Editing a nanobody against a DUF370 protein

The target was a DUF370 domain-containing protein from Thermaerobacter.

Target sequence: MFLHIGSDAILPCREIVAILDAELLRHSQAVRDLVALQQLEKRVTDLSGGQPRSIVVADRGIFLSPISVLTLRRRGNVLLTEGTAPAR

Starting nanobody, numbered sequentially along the chain: EVQLVESGGGLVQPGGSLRLSCAASGSGFSEYLVAWYRQAPGKGRELVAGITNSGATAYADSVKGRFTISRDNAKNTLYLQMNSLRPEDTAVYYCAFREHRGTLVSYDLYWGQGTLVTVSS

Here is the predicted structure of the unmutated complex.
Amino acid sequence: MFLHIGSDAILPCREIVAILDAELLRHSQAVRDLVALQQLEKRVTDLSGGQPRSIVVADRGIFLSPISVLTLRRRGNVLLTEGTAPAR
Amino acid sequence: EVQLVESGGGLVQPGGSLRLSCAASGSGFSEYLVAWYRQAPGKGRELVAGITNSGATAYADSVKGRFTISRDNAKNTLYLQMNSLRPEDTAVYYCAFREHRGTLVSYDLYWGQGTLVTVSS
Repeated sequence: MFLHIGSDAILPCREIVAILDAELLRHSQAVRDLVALQQLEKRVTDLSGGQPRSIVVADRGIFLSPISVLTLRRRGNVLLTEGTAPAR
Repeated sequence: EVQLVESGGGLVQPGGSLRLSCAASGSGFSEYLVAWYRQAPGKGRELVAGITNSGATAYADSVKGRFTISRDNAKNTLYLQMNSLRPEDTAVYYCAFREHRGTLVSYDLYWGQGTLVTVSS
């Protein structure tokens, strides 16, 4: 099962750890730290042209998506849970 | 304009220790994402360690447990304590910091001139 996350990018749903609202970049130091540290490792891909609506946290890194959290969740499977499974 | 000056490099035997410093000039150091990178001869630059403005850290797998990054915002200084040094750690070490440039996810990276660390018998 795959999720389309913008700009022709797709991810296997099993690799997705969390889908977060991009507003957390303004309101959460923990989310800013996560993104910043991943960017130092070149593991942040901006699919949004600088205007993200969601943050897709995956095994291979972080994707800044122009697609809202609600829309991504409707596209995805219920197995796409935000870290409730111990796998990641 | 921000300027970065690294110091503390040198020649050290395997198993030895060094402490690198990076002094930053200019304002706003406490708001920067800062990091150490290194470049071995004939190789690309790689991240060694990073530290955020809130103190969160990340390390390359090859240095975890041996290197410690820290910052002193009052002195505008970034540090890298390097213990249990190995010949594979031989490289030019650069401090770098990223300045936010108008978007939440777009940063410019500024580099120092580098300091050479040689680990050899």

All structures and effects were computed by comparing predicted interfaces, and none was measured.

With the edits A35M and T57M, affinity for the target was expected to fall sharply. In the parent sequence, CDR1's Ala35 lay against the target's Leu40, while CDR2's Thr57 only grazed the target's Leu37. The mutant could not be placed reliably on the target. Methionine may have been too long for the space beside Leu40, though either edit could have been responsible.

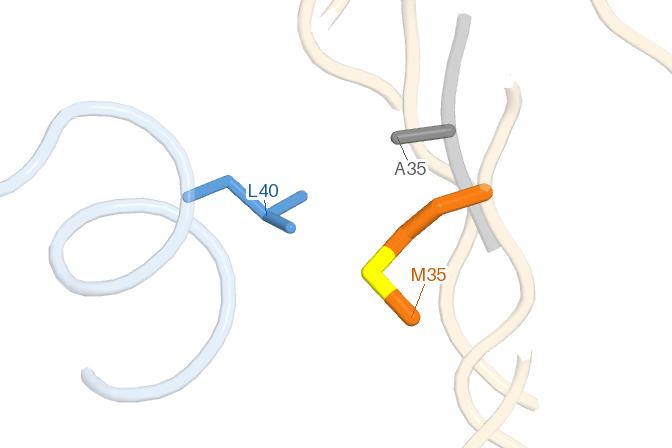
A35M beside the target's Leu40, with the old side chain gray, the new one orange and target residues blue. Only one of the repeated predictions is pictured each time, with dashes for its possible hydrogen bonds; only those that persist from model to model count as bonds in the text.

Next came L33M with G50L, a pair predicted to hurt binding badly. The nanobody's Leu33 had rested on the target's helical Ala36 and Leu40, and its Gly50 had just brushed Leu37 and Leu40. No convincing complex emerged. Glycine has no side chain, so leucine may have crowded the helix. The parent sequence was kept.

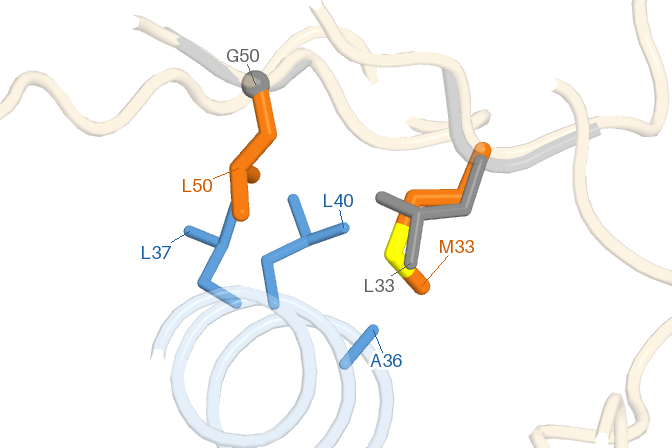
L33M and G50L laid onto the parent's pose, with the target's Ala36, Leu37 and Leu40.

Predicted affinity for the A35I and T52I mutant dropped steeply, and its position became uncertain. Thr52 in CDR2 had hydrogen-bonded to the target's Asp33 and packed against both Asp33 and Leu37. Isoleucine is branched like threonine but has no hydroxyl to offer. That loss, or extra bulk at position 35 facing Leu40, could explain the result.

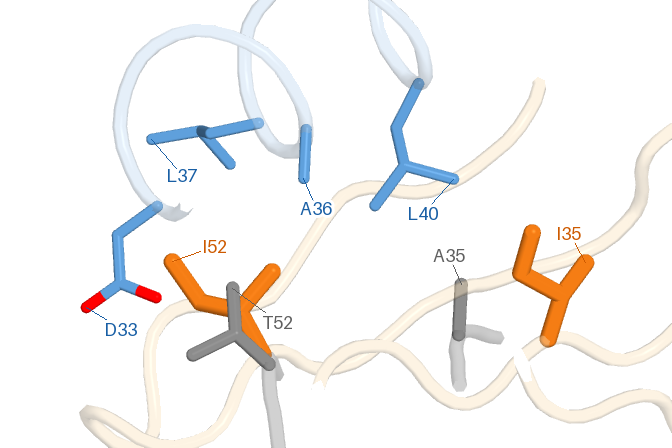
T52I and A35I with the target's Asp33, Ala36, Leu37 and Leu40.

Given S54R and Y107S, affinity was expected to decrease greatly. The nanobody's Ser54 had touched the target's Gln29 and hydrogen-bonded to Asp33, while Tyr107 in CDR3 had leaned on Gln39. The mutant found no dependable fit. Arginine can pair with aspartate, but it may have been too long to replace serine's close-range bond.

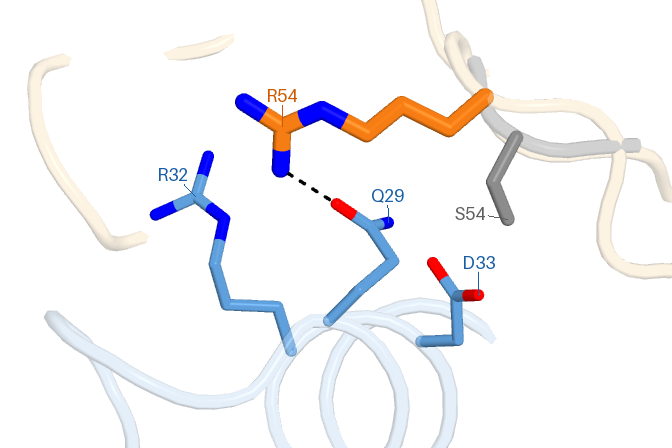
S54R with the target's Gln29, Arg32 and Asp33.

Then came T52F with A56D, which severely weakened modelled binding and left no trustworthy arrangement. Both nanobody positions had contacted the target's Asp33. Phenylalanine removed a hydrogen-bonding hydroxyl, and aspartate brought a negative charge to a site facing another, so both edits were plausible causes.

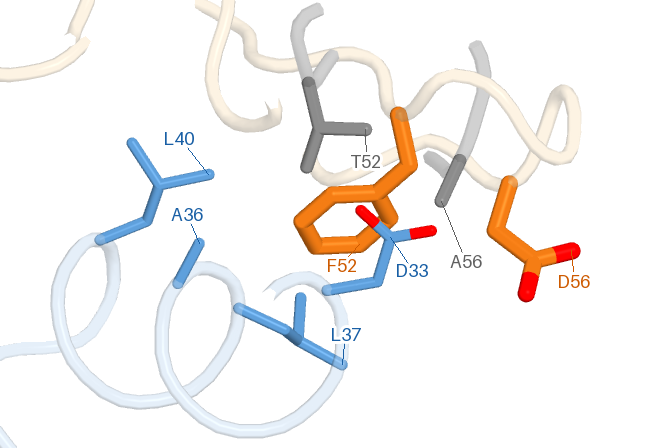
T52F and A56D with the target's Asp33, Ala36, Leu37 and Leu40.

Predicted affinity for the T52P and T103A mutant went far down, with no clear placement. Thr103 in CDR3 had scarcely reached the target's Gly50, making the nanobody's Thr52 the likelier culprit. Proline cannot donate a hydrogen bond to the target's Asp33, and it also constrains the backbone.

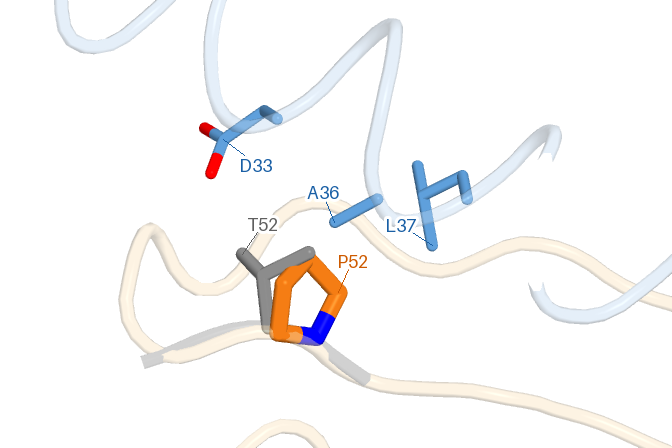
T52P laid onto the parent's pose, with the target's Asp33, Ala36 and Leu37.

With S54A and R98I, affinity was expected to decrease, though less drastically. The binding geometry was again unresolved. Arg98 in CDR3 had only skimmed the target's Gln39 and Leu40, whereas Ser54 had bonded to Asp33. Alanine is essentially serine without its hydroxyl, which suggested that this group mattered, although R98I may have contributed.

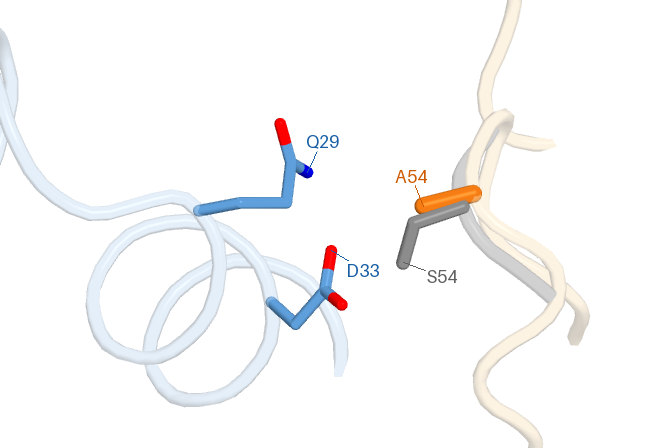
S54A with the target's Gln29 and Asp33.

The following mutant carried G50W and L104I. It was predicted to bind far more weakly and had no credible placement. Tryptophan put the largest side chain where the nanobody's Gly50 had faced the target's Leu37 and Leu40. That seemed more disruptive than rebranching CDR3's Leu104, which had rested on the target's Leu25 and Arg26.

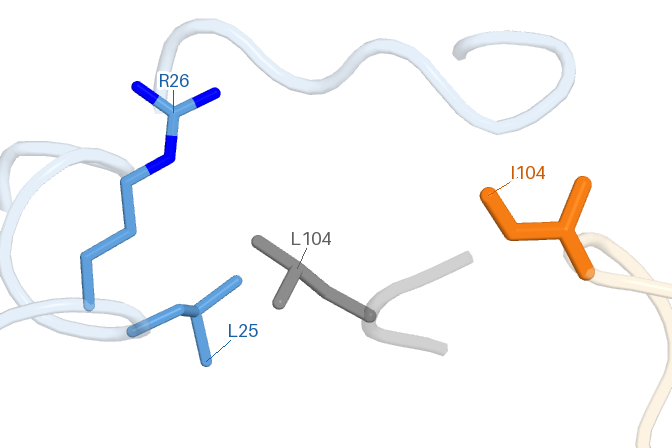
L104I laid onto the parent's pose, with the target's Leu25 and Arg26.

Predicted affinity for the A35K and L104M mutant fell heavily, and the model could not settle on a complex. Methionine kept position 104 hydrophobic, but lysine placed a long, charged side chain where Ala35 had met the target's Leu40. Burying a charge against leucine is costly, so A35K was the stronger suspect.

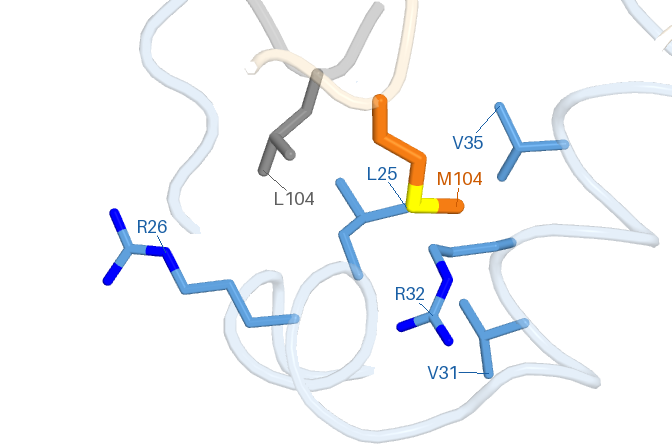
L104M laid onto the parent's pose, with the target's Leu25, Arg26, Val31, Arg32 and Val35.

Given S54Y and R98T, affinity was expected to decline steeply, and the mutant's location was in doubt. Tyrosine has a hydroxyl, but holds it much farther from the backbone than serine does, probably out of position for the target's Asp33. The effect of shortening the nanobody's Arg98 could not be separated out.

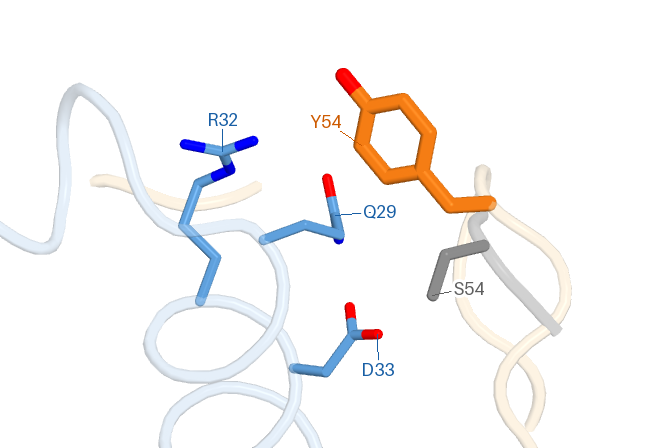
S54Y with the target's Gln29, Arg32 and Asp33.

Next was G50L with L104H, which did great harm to modelled binding and gave no reliable fit. Leucine again filled the space at the nanobody's Gly50, while histidine offered a more polar partner to the target's Leu25 and Arg26. Either could have mattered, and the starting design remained the parent sequence.

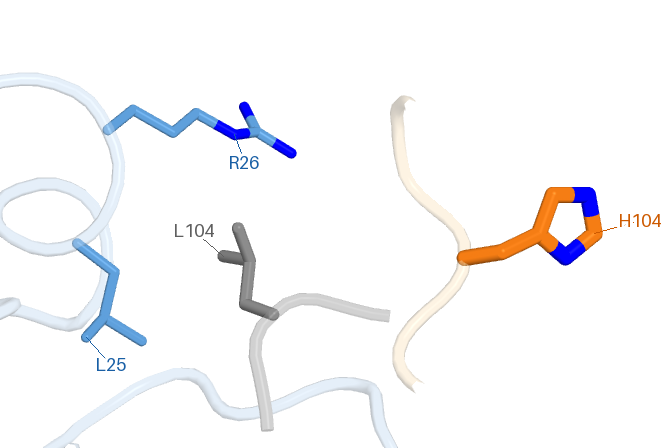
L104H laid onto the parent's pose, with the target's Leu25 and Arg26.

Predicted affinity for the V105Y and Y107N mutant went up. CDR3's Val105 had touched the target's Gly50 and Leu64. Tyrosine lay against Ala36 instead, keeping the backbone hydrogen bond to Gln39. Asn107 hydrogen-bonded to Gln39 where Tyr107 had only packed, probably because two amides can pair as donor and acceptor. Elsewhere, the nanobody's Thr103 gained the target's Leu25 and Arg26, Leu104 gained Leu64, and Ala35 lost Leu40. Neither edit could be credited alone, and both entered the parent sequence.

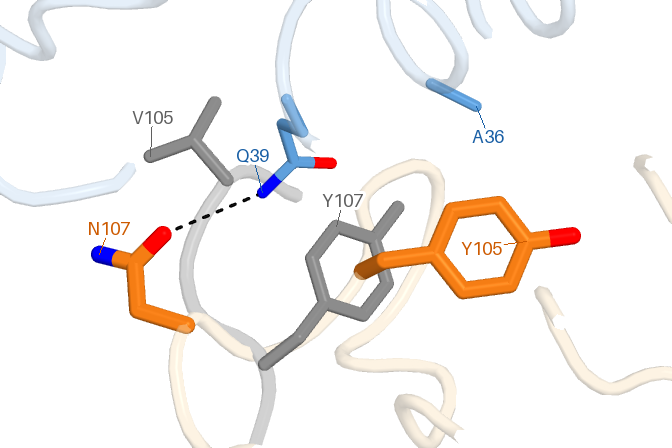
V105Y and Y107N with the target's Ala36 and Gln39, the old binder laid onto the new pose.

With L33E and G50R, affinity was expected to fall a long way, and no believable complex formed. Both nanobody positions had faced the hydrophobic patch around the target's Leu40. Charges would be poorly accommodated there, and arginine added considerable bulk in place of glycine. The parent sequence stayed unchanged.

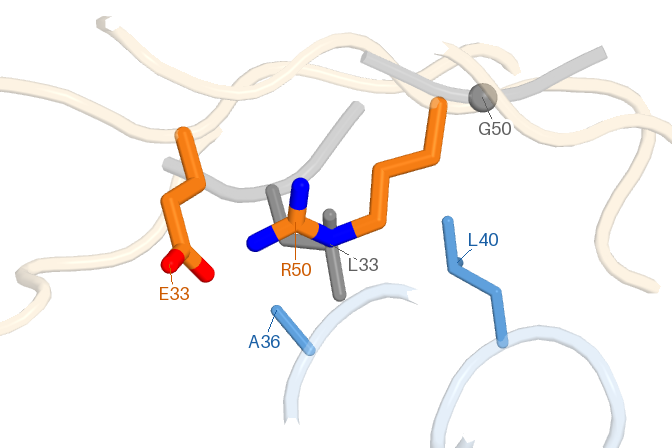
L33E and G50R with the target's Ala36 and Leu40.

Then came A58K with H100F, a pair predicted to help binding. CDR2's Ala58 had touched the target's Leu37. Lysine kept that contact and reached Glu41 to form a salt bridge, its hydrocarbon stem suiting the leucine and its charged tip the glutamate. In CDR3, His100 had lacked a steady partner, whereas Phe100 lay against the target's Arg32. Either gain could have helped, and both edits were carried forward.

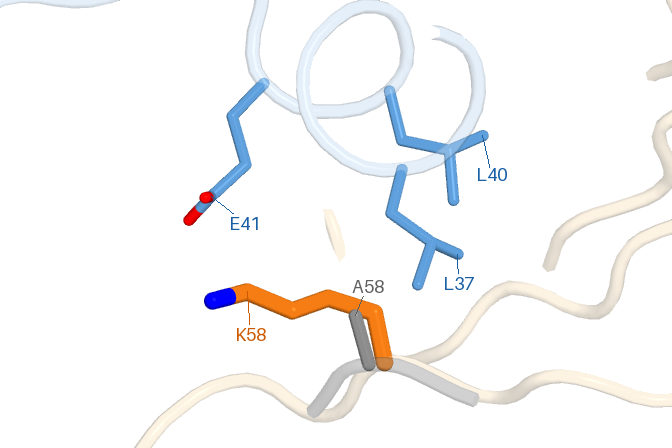
A58K with the target's Leu37, Leu40 and Glu41.

Predicted affinity for the G28T and R98M mutant stayed about the same. Position 28 in CDR1 made no lasting contact either way. The nanobody's Arg98 by now packed against the target's Gln39, and methionine did likewise, suggesting that the charge was dispensable. Ala35 regained the target's Leu40 without evident benefit, and neither edit was kept.

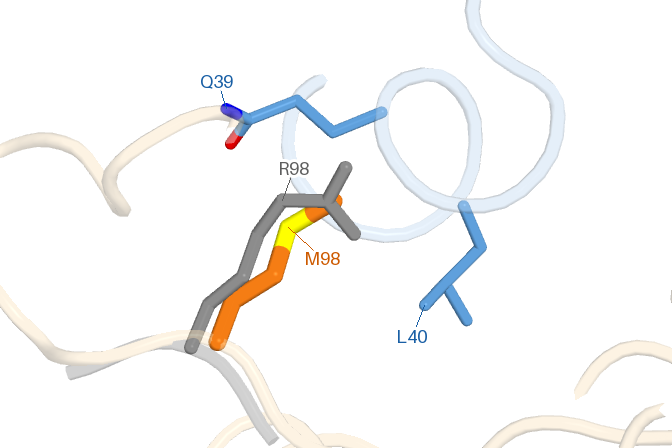
R98M with the target's Gln39 and Leu40.

Given L33T and R98L, affinity was expected to increase. The nanobody's smaller Thr33 preserved leucine's contacts with the target's Ala36 and Leu40. Leu98 reached both of those residues as well as Gln39, arginine's only partner, so its compact hydrophobic shape may have fitted this patch better. Ala35 recovered the target's Leu40, while Leu104 lost Leu25 and Leu64. Both edits joined the parent sequence, their separate effects unknown.

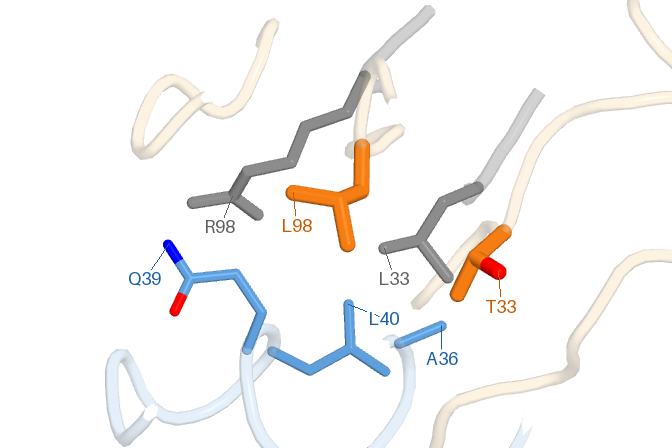
R98L and L33T with the target's Ala36, Gln39 and Leu40.

The next mutant carried S54Y and F100Y, which hurt predicted binding. The nanobody's Tyr54 still touched the target's Gln29 but lost serine's hydrogen bond to Asp33. Phe100 had no steady contact in this parent sequence, and Tyr100 only grazed the target's Arg32. The missing bond was the likelier cause, consistent with the other Ser54 mutants, and the edits were dropped.

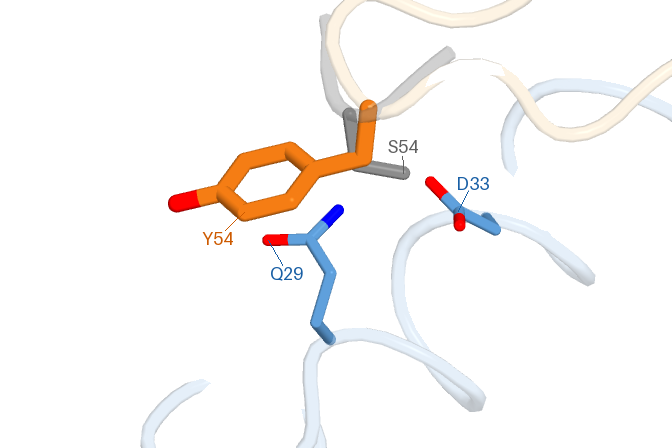
S54Y with the target's Gln29 and Asp33.

The best design therefore carried L33T, A58K, R98L, H100F, V105Y and Y107N. It was predicted to bind far better than the starting nanobody, although its modelled interface was only moderately certain.

Final sequence: EVQLVESGGGLVQPGGSLRLSCAASGSGFSEYTVAWYRQAPGKGRELVAGITNSGATKYADSVKGRFTISRDNAKNTLYLQMNSLRPEDTAVYYCAFLEFRGTLYSNDLYWGQGTLVTVSS

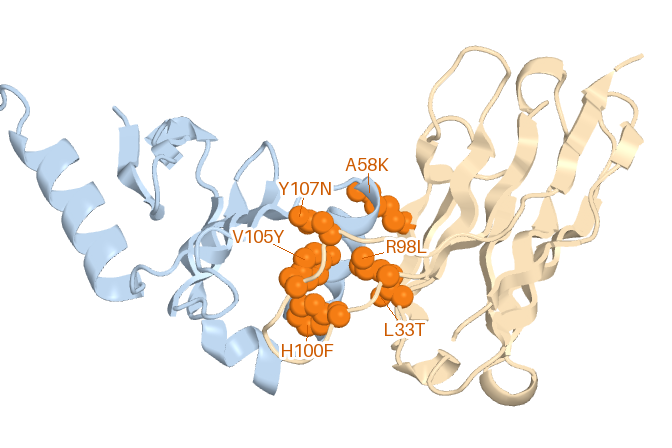
The final complex, with the target pale blue, the nanobody pale orange and the side chains that differ from the start as orange spheres.

Overall, the predictions favored a nanobody fitted closely along the target's helical surface from Gln29 to Glu41. At one end, they favored short polar side chains in CDR2, with Thr52 and Ser54 hydrogen-bonding to the target's Asp33, Asn53 bonding to Gln29, and a small Ala56 alongside. The target's Ala36 and Leu40 suited compact, uncharged partners, supplied by Thr33, Ala35 and Leu98. The framework's Leu47 also covered Leu40, and Tyr37 bonded to that residue's backbone. At the far end, the target's Glu41 suited the positive charge of Lys58. In CDR3, the favored design set an amide, Asn107, against the target's Gln39 and an aromatic ring, Tyr105, against Val35 and Gln39, while Thr103 touched Arg26.

The predictions disfavored bulk or charge at the nanobody's positions 35 and 50, replacement of Thr52 or Ser54, and probably acidic side chains at 33 or 56. Leu104 was replaced only alongside edits at 35 or 50, so its tolerance remained unclear. Because every mutant paired two edits, all these preferences were inferences.